# Designing a minibinder against a DUF3224 domain-containing protein

The target was a DUF3224 domain-containing protein.

Target sequence: MKFTQPFEITKWDQSTYDDADDVELGRATVGKTFADGELVGTSSAELLMVGTPAGPAAYTAVERFTGTLDGREGSFVMVHGASAEETASHGKVVASAGALTGLSGTVLYEHDDQGPRLTLDYELPG

Starting minibinder: GEVREARHPILNIPVSYSEAKVFKDGLDVVRLRWRFTYKGETGYAIVDVSEEGVTVKNFAEQPIEPEVRAALKEVAAEIVAQ

Structure prediction before any mutation:
């Protein structure tokens, strides 16, 4: 099963926690709402980011979604990130609960002039 | 790539960027990777300039204010035209 769905970023709390040798390490707490698609619910993510004068170098995130996927109520956790040469973020489902137990899949996040969106390519055992 | 600086009325604080050429979807693209400061916060973006136009991609889904997005497009187009 594969779908692409837009979402809304509802929280973005960032801070720099280490800034030395022109390499900045930051963190962010991110909230998202999914409403118009296969996912209905919210997610919360914690991000770690690396930036340099040459631009962004990398980020990594752990994100929990809570709500429904195609009417099945539960939660799942994604791990995702990007490096300097990537314009989209890649990840995978690493944990799940509720009616989503056994969910597996790959995650693609894209955010450009058309807004942020998630592509989830998943399997659910039943 | 080589780090450079750019200016724009909205982006009054010096911003830094690097430039690379990539081939994407049958097009030659000049890719600018940015670190900027806007209203006291660090932001990042990736801007692609090609024959089809200028696109701004957010990094790590960080929100970019509409005026910052527009400014990055203008500066990127000017840099590549030089």
């Amino acid at each position: 099963m594969k779908f692409t769905q837009p979402f809304e970023i509802t929280k973005w709390d960032q801070s720099t926690y280490d800034d030395a040798d022109d390499v900045e390490l930051g963190r962010a707490t991110v909230g998202k709402t999914f409403a118009d698609g296969e996912l209905v619910g919210t997610s919360s993510a914690e991000l770690l980011m690396v930036g340099t004068p040459a631009g962004p170098a990398a980020y990594t995130a752990v994100e929990r979604f809570t709500g429904t996927l195609d009417g099945r109520e539960g939660s799942f956790v994604m791990v995702h990130g990007a490096s300097a040469e990537e314009t989209a973020s890649h990840g995978k489902v690493v944990a799940s609960a509720g009616a989503l137990t056994g969910l597996s899949g790959t995650v693609l996040y894209e955010h450009d002039d058309q807004g942020p969106r998630l592509t989830l390519d998943y399997e659910l055992p039943g | 790539g080589e780090v450079r600086e750019a200016r724009h009325p909205i982006l009054n604080i010096p911003v830094s960027y690097s430039e690379a050429k990539v081939f994407k979807d049958g097009l030659d693209v000049v890719r600018l990777r940015w670190r900027f400061t806007y209203k006291g916060e660090t932001g990042y973006a990736i801007v692609d300039v090609s024959e089809e136009g200028v696109t701004v991609k957010n990094f790590a889904e960080q929100p970019i204010e509409p005026e910052v997005r527009a400014a990055l497009k203008e500066v990127a187009a000017e840099i590549v035209a030089q």

All structures and binding effects described here were predicted by computer, and none was measured in a laboratory.

## 1. Arg35Gln/Asn58Tyr

Swapping Arg35Gln/Asn58Tyr into the starting binder, the first reference, caused a large predicted loss. Arg35, on the third strand, had rested against target Thr52 and Pro53, while loop residue Asn58 had hydrogen-bonded to target His111. The candidate could not be placed reliably on the target, so its contacts were unknown and neither swap could be singled out.

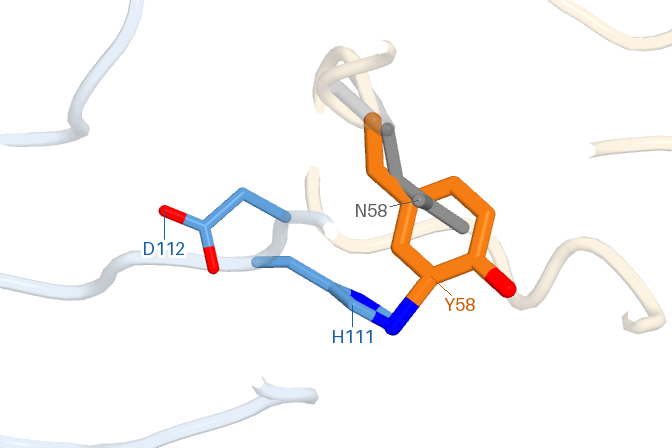
Asn58Tyr near target His111 and Asp112, with the old side chain in gray, the new one in orange and target residues in blue. The close-ups each come from a single predicted structure, whose polar contacts are dashed; the text follows the consensus of the predictions, so the two can differ.

## 2. Glu61Ile/Pro63Leu

Predicted affinity fell with Glu61Ile/Pro63Leu, both in the binder loop after the fifth strand. Ile61 lay against target Phe7 and His111 but could not replace glutamate's salt bridge to target Lys32. Leu63 still touched target Ile9 but lost Trp12. Either missing interaction might have outweighed the new hydrophobic contact.

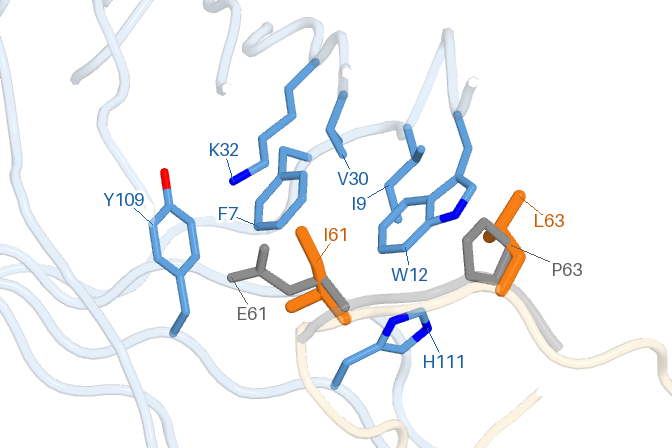
Glu61Ile/Pro63Leu among target Phe7, Ile9, Trp12, Lys32 and His111.

## 3. Tyr44Phe/Phe59Gln

Tyr44Phe/Phe59Gln brought a large predicted loss. On the fourth strand, Phe44 preserved the packing against target Gly51, Gly55 and Pro56. In the loop, Gln59 hydrogen-bonded to the backbone of target Glu86 but gave up target Ala58 and Tyr59. Losing an aromatic ring from this largely nonpolar patch seemed the likelier cause, although the swaps were not tested separately.

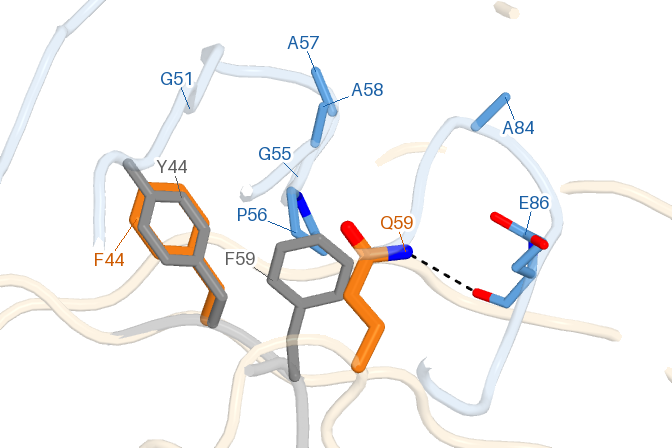
Tyr44Phe/Phe59Gln with target Gly51, Gly55, Pro56, Ala58 and Glu86.

## 4. Phe23Lys/Trp34Phe

Phe23Lys/Trp34Phe gave a predicted gain and became the reference. Before and after, binder strand position 23 had no stable target contact, and strand position 34 only grazed target Gly55 and Pro56. Elsewhere, binder Glu61 gained packing against target His111 and lost its salt bridge to Lys32. These contacts did not explain the gain.

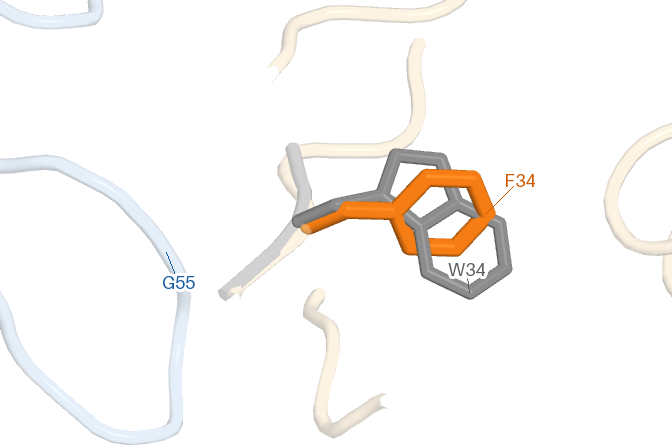
Trp34Phe near target Gly55.

## 5. Phe59Tyr/Pro63Val

With Phe59Tyr/Pro63Val, predicted affinity fell. The binder's new tyrosine kept the ring packing and added hydrogen bonds to the backbone of target Ala58 and Tyr59. Val63, like leucine earlier, lost target Trp12. That loss, or the cost of burying a hydroxyl group, may have outweighed the extra bonds.

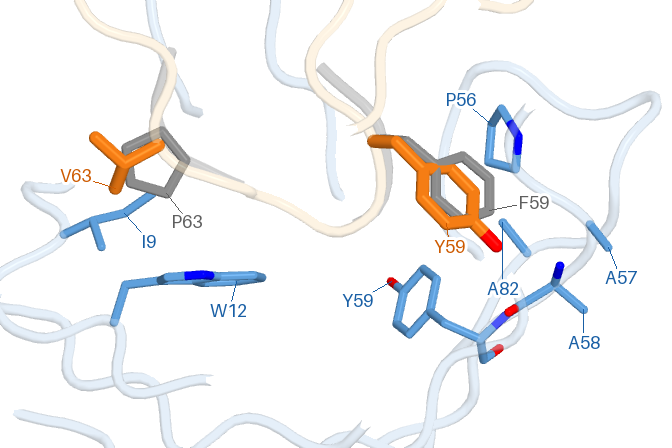
Phe59Tyr/Pro63Val with target Ile9, Trp12, Pro56, Ala58 and Tyr59.

## 6. Lys57Tyr/Glu61Asp

Predicted affinity rose with Lys57Tyr/Glu61Asp, and both swaps were carried forward. On the fifth strand, Tyr57 kept lysine's contact with target Thr87 and also reached Asp112. Asp61 formed a salt bridge with target Lys32, touched Ile9 and hydrogen-bonded to His111, giving up glutamate's contacts with target Ser89 and Tyr109. The broad ring, the shorter acid or both may have fitted this surface better.

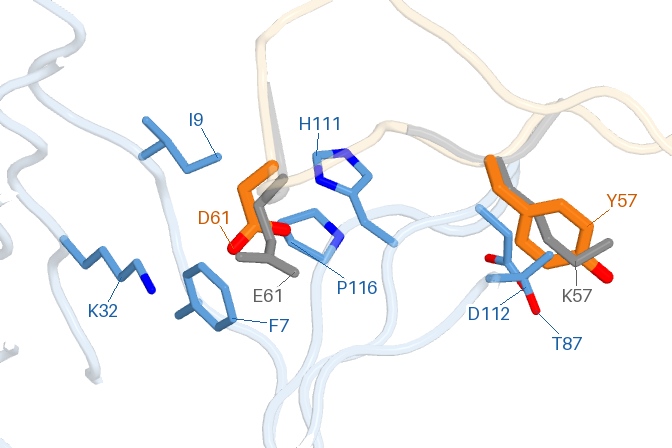
Lys57Tyr/Glu61Asp with target Ile9, Lys32, Thr87, His111 and Asp112.

## 7. Phe34Val/Arg69Pro

The Phe34Val/Arg69Pro candidate showed a predicted loss. Val34 remained at the fringe of the interface. Pro69, in the binder's helix, removed a salt bridge to target Asp113, and hydrogen bonds from binder Val56 to target Asp113 and binder Asn58 to target His111 also disappeared. Proline may have distorted the helix as well as removing a useful charge.

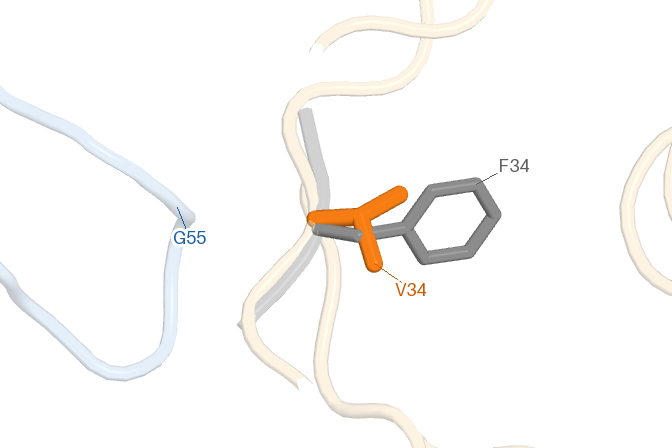
Phe34Val near target Gly55.

## 8. Glu2Arg/Ser16Gln

Glu2Arg/Ser16Gln left predicted affinity about level, and the reference stayed. Binder position 2 made no lasting target contact with either charge. Gln16, on the second strand, still touched target Pro53 but lost serine's hydrogen bond to its backbone. That bond was perhaps dispensable, or offset by a new one between binder Arg35 and the backbone of target Asp22.

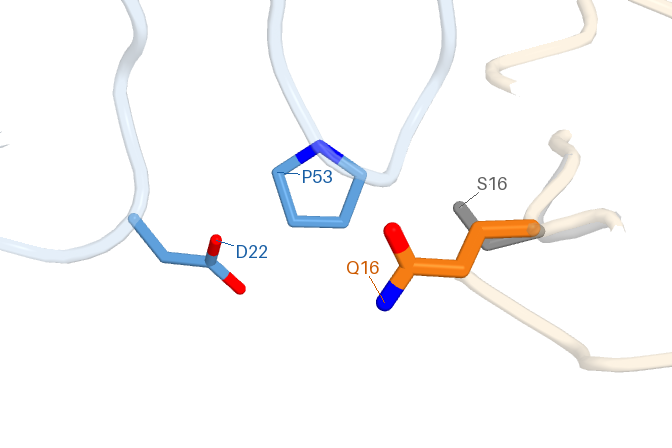
Ser16Gln with target Asp22 and Pro53.

## 9. Ile10Ala/Ile13Glu

A predicted gain made Ile10Ala/Ile13Glu the new reference. Neither binder loop position engaged the target consistently, before or after. Elsewhere, binder Thr42 gained packing against target Glu24, and binder Ile46 against target Pro56. The effect was presumably indirect, since the swapped residues' own contacts offered no explanation.

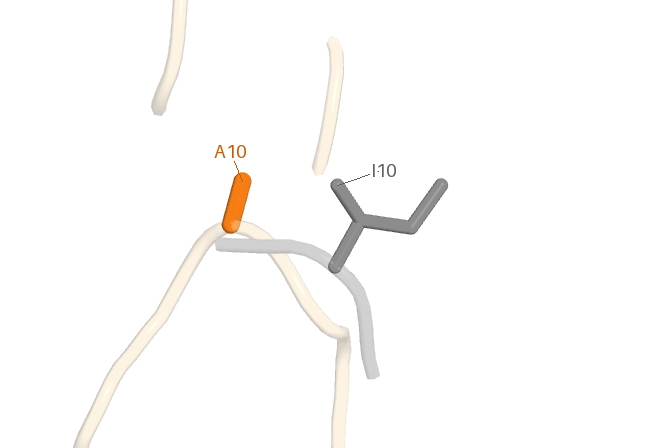
Ile10Ala, with the old binder overlaid on the new pose and no target residue near enough to draw.

## 10. Tyr57Lys/Asp61Glu

Tyr57Lys/Asp61Glu restored two starting residues, and predicted affinity fell. Lys57 lost contact with target Asp112, while Glu61 left target Lys32 and Ile9 for Ser89 and Tyr109. This mirrored candidate 6 and supported the tyrosine and aspartate pair, without showing which mattered more.

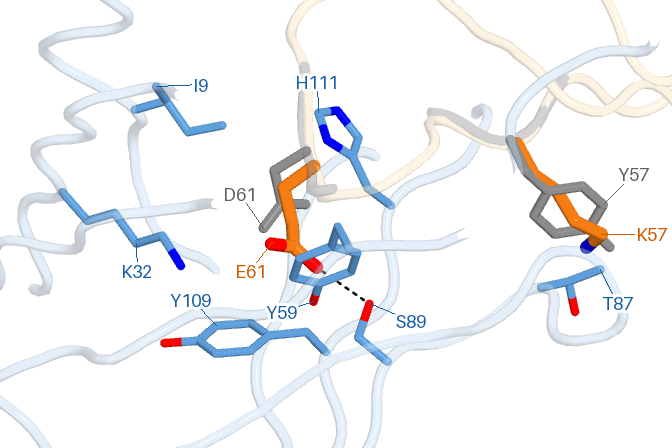
Tyr57Lys/Asp61Glu with target Ile9, Lys32, Thr87, Ser89 and Tyr109.

## 11. Val56Phe/Asn58His

Val56Phe/Asn58His made little predicted difference and was not kept. Phe56 bonded to target Asp113 through its backbone, as valine had. His58 retained packing and a backbone pairing with target His111 but lost asparagine's additional hydrogen bond, and binder Arg69 lost its salt bridge. The reliance on backbone bonds may explain why these positions accepted new side chains.

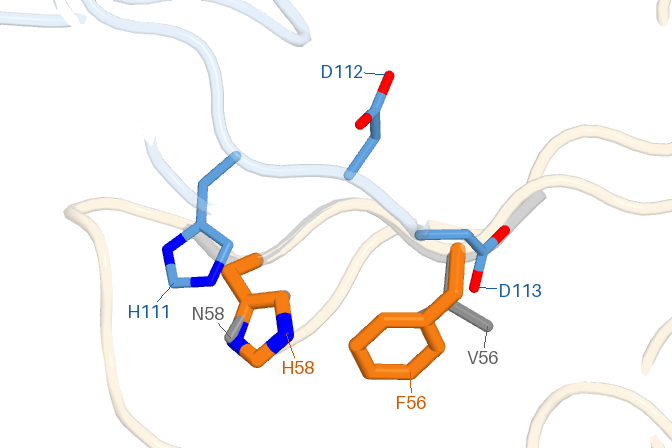
Val56Phe/Asn58His alongside target His111, Asp112 and Asp113.

## 12. Phe34Leu/Tyr57Phe

Predicted affinity held roughly steady with Phe34Leu/Tyr57Phe, so the reference stood. Leu34 only brushed target Gly55 and Pro56. Phe57 covered target Thr87 and Asp112 as tyrosine had, suggesting that this contact depended on the ring and had little need of the hydroxyl.

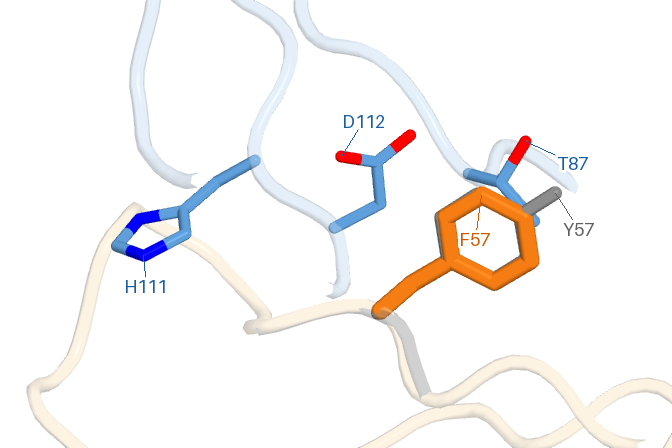
Tyr57Phe with target Thr87, His111 and Asp112.

## 13. Lys24Gln/Phe59Leu

Lys24Gln/Phe59Leu produced a predicted loss. On the second strand, Gln24 gave up only a marginal contact with target Thr87. Leu59 kept target Pro56 but lost target Ala58, Tyr59 and Ala82. A smaller hydrophobic side chain apparently could not span the patch that phenylalanine had covered.

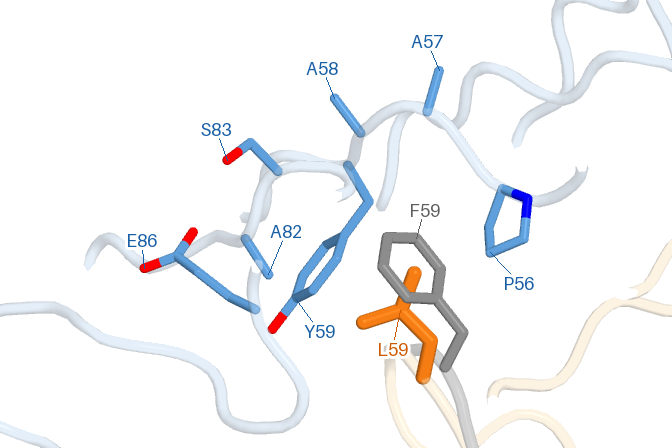
Phe59Leu among target Pro56, Ala58, Tyr59 and Ala82.

## 14. Ile46Phe/Asp61Arg

After Ile46Phe/Asp61Arg, predicted affinity fell. Phe46, on the fourth strand, kept target Pro56 and exchanged Thr87 for Ala84. Arg61 lost the interactions with target Ile9, Lys32 and His111, turning instead to Asp112, Gly115 and Pro116. A positive side chain was plausibly ill suited to the lysine's neighborhood, though the bulkier Phe46 may also have contributed.

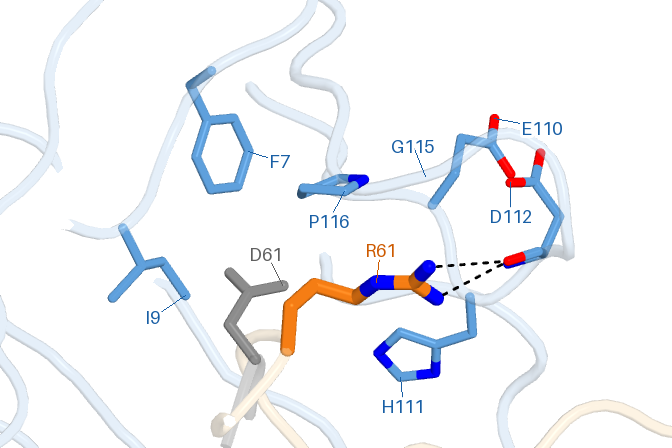
Asp61Arg with target Ile9, His111, Asp112, Gly115 and Pro116.

## 15. Val56Arg/Tyr57Asp

For Val56Arg/Tyr57Asp, the predicted loss was large. Arg56 bonded to the backbone of target Glu86 and Thr87, and the bond to Asp113 was gone. Asp57 lost the ring's packing and scarcely reached target His111. Repulsion from acidic target Asp112 and Asp113 may have helped displace the binder's fifth strand.

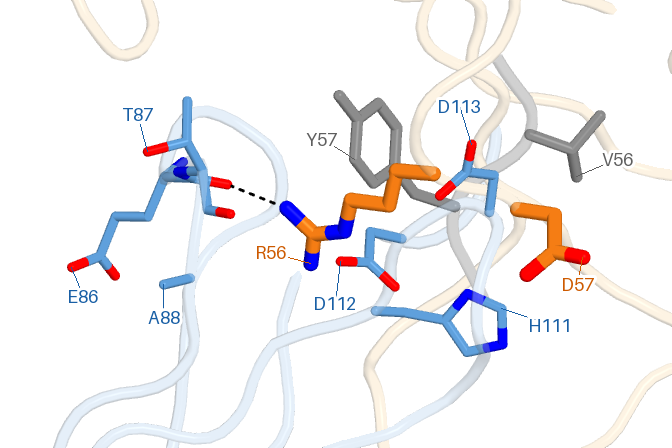
Val56Arg/Tyr57Asp with target Glu86, Thr87, His111, Asp112 and Asp113.

## 16. Lys24Thr/Arg35Ser

Lys24Thr/Arg35Ser left predicted affinity essentially unchanged and was not adopted. Thr24 had no persistent target contact. Ser35 replaced arginine's packing against target Thr52 and Pro53 with hydrogen bonds to the backbone of target Thr52 and Gly55. Arginine therefore seemed dispensable here, which cast suspicion on Asn58Tyr in candidate 1 without proving it responsible.

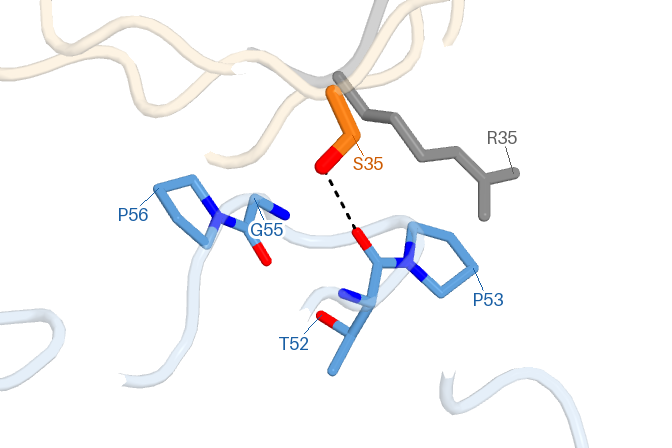
Arg35Ser with target Thr52, Pro53, Gly55 and Pro56.

## Final design

The best design was candidate 9, which combined Phe23Lys/Trp34Phe, Lys57Tyr/Glu61Asp and Ile10Ala/Ile13Glu. It showed a large predicted gain over the start, and its interface was modelled with confidence.

Final sequence: GEVREARHPALNEPVSYSEAKVKKDGLDVVRLRFRFTYKGETGYAIVDVSEEGVTVYNFADQPIEPEVRAALKEVAAEIVAQ

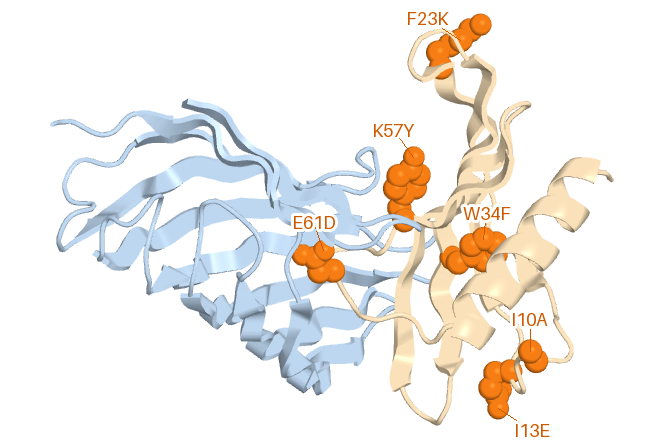
The whole final complex, with the target in pale blue, the binder in pale orange and side chains that differ from the start as orange spheres.

## What this target wants from a binder

The predictions favored an interface built around binder positions 56 to 63. They favored an aromatic ring at 57 against target Thr87 and Asp112, together with aspartate at 61 beside target Lys32 and His111. The best candidates kept binder Phe59 over target Pro56, Ala58, Tyr59 and Ala82, and binder Pro63 against target Trp12. Asparagine or histidine at 58 preserved the backbone pairing with target His111.

Around this core, binder Tyr44 lay against target Gly51, Gly55 and Pro56, while positively charged binder Arg69 and Lys73 paired with target Asp113. Binder positions 16 and 35 tolerated some other polar residues. Predicted gains also came with smaller or more polar residues at 10, 13, 23 and 34, outside the main contact surface.

Every swap was made in a pair, so the cautions are inferences. The predictions disfavored candidates with an acid at binder position 57, tyrosine at 58, a hydrophobic or positive residue at 61, a replacement for Phe59 or Pro63, or proline at helix position 69.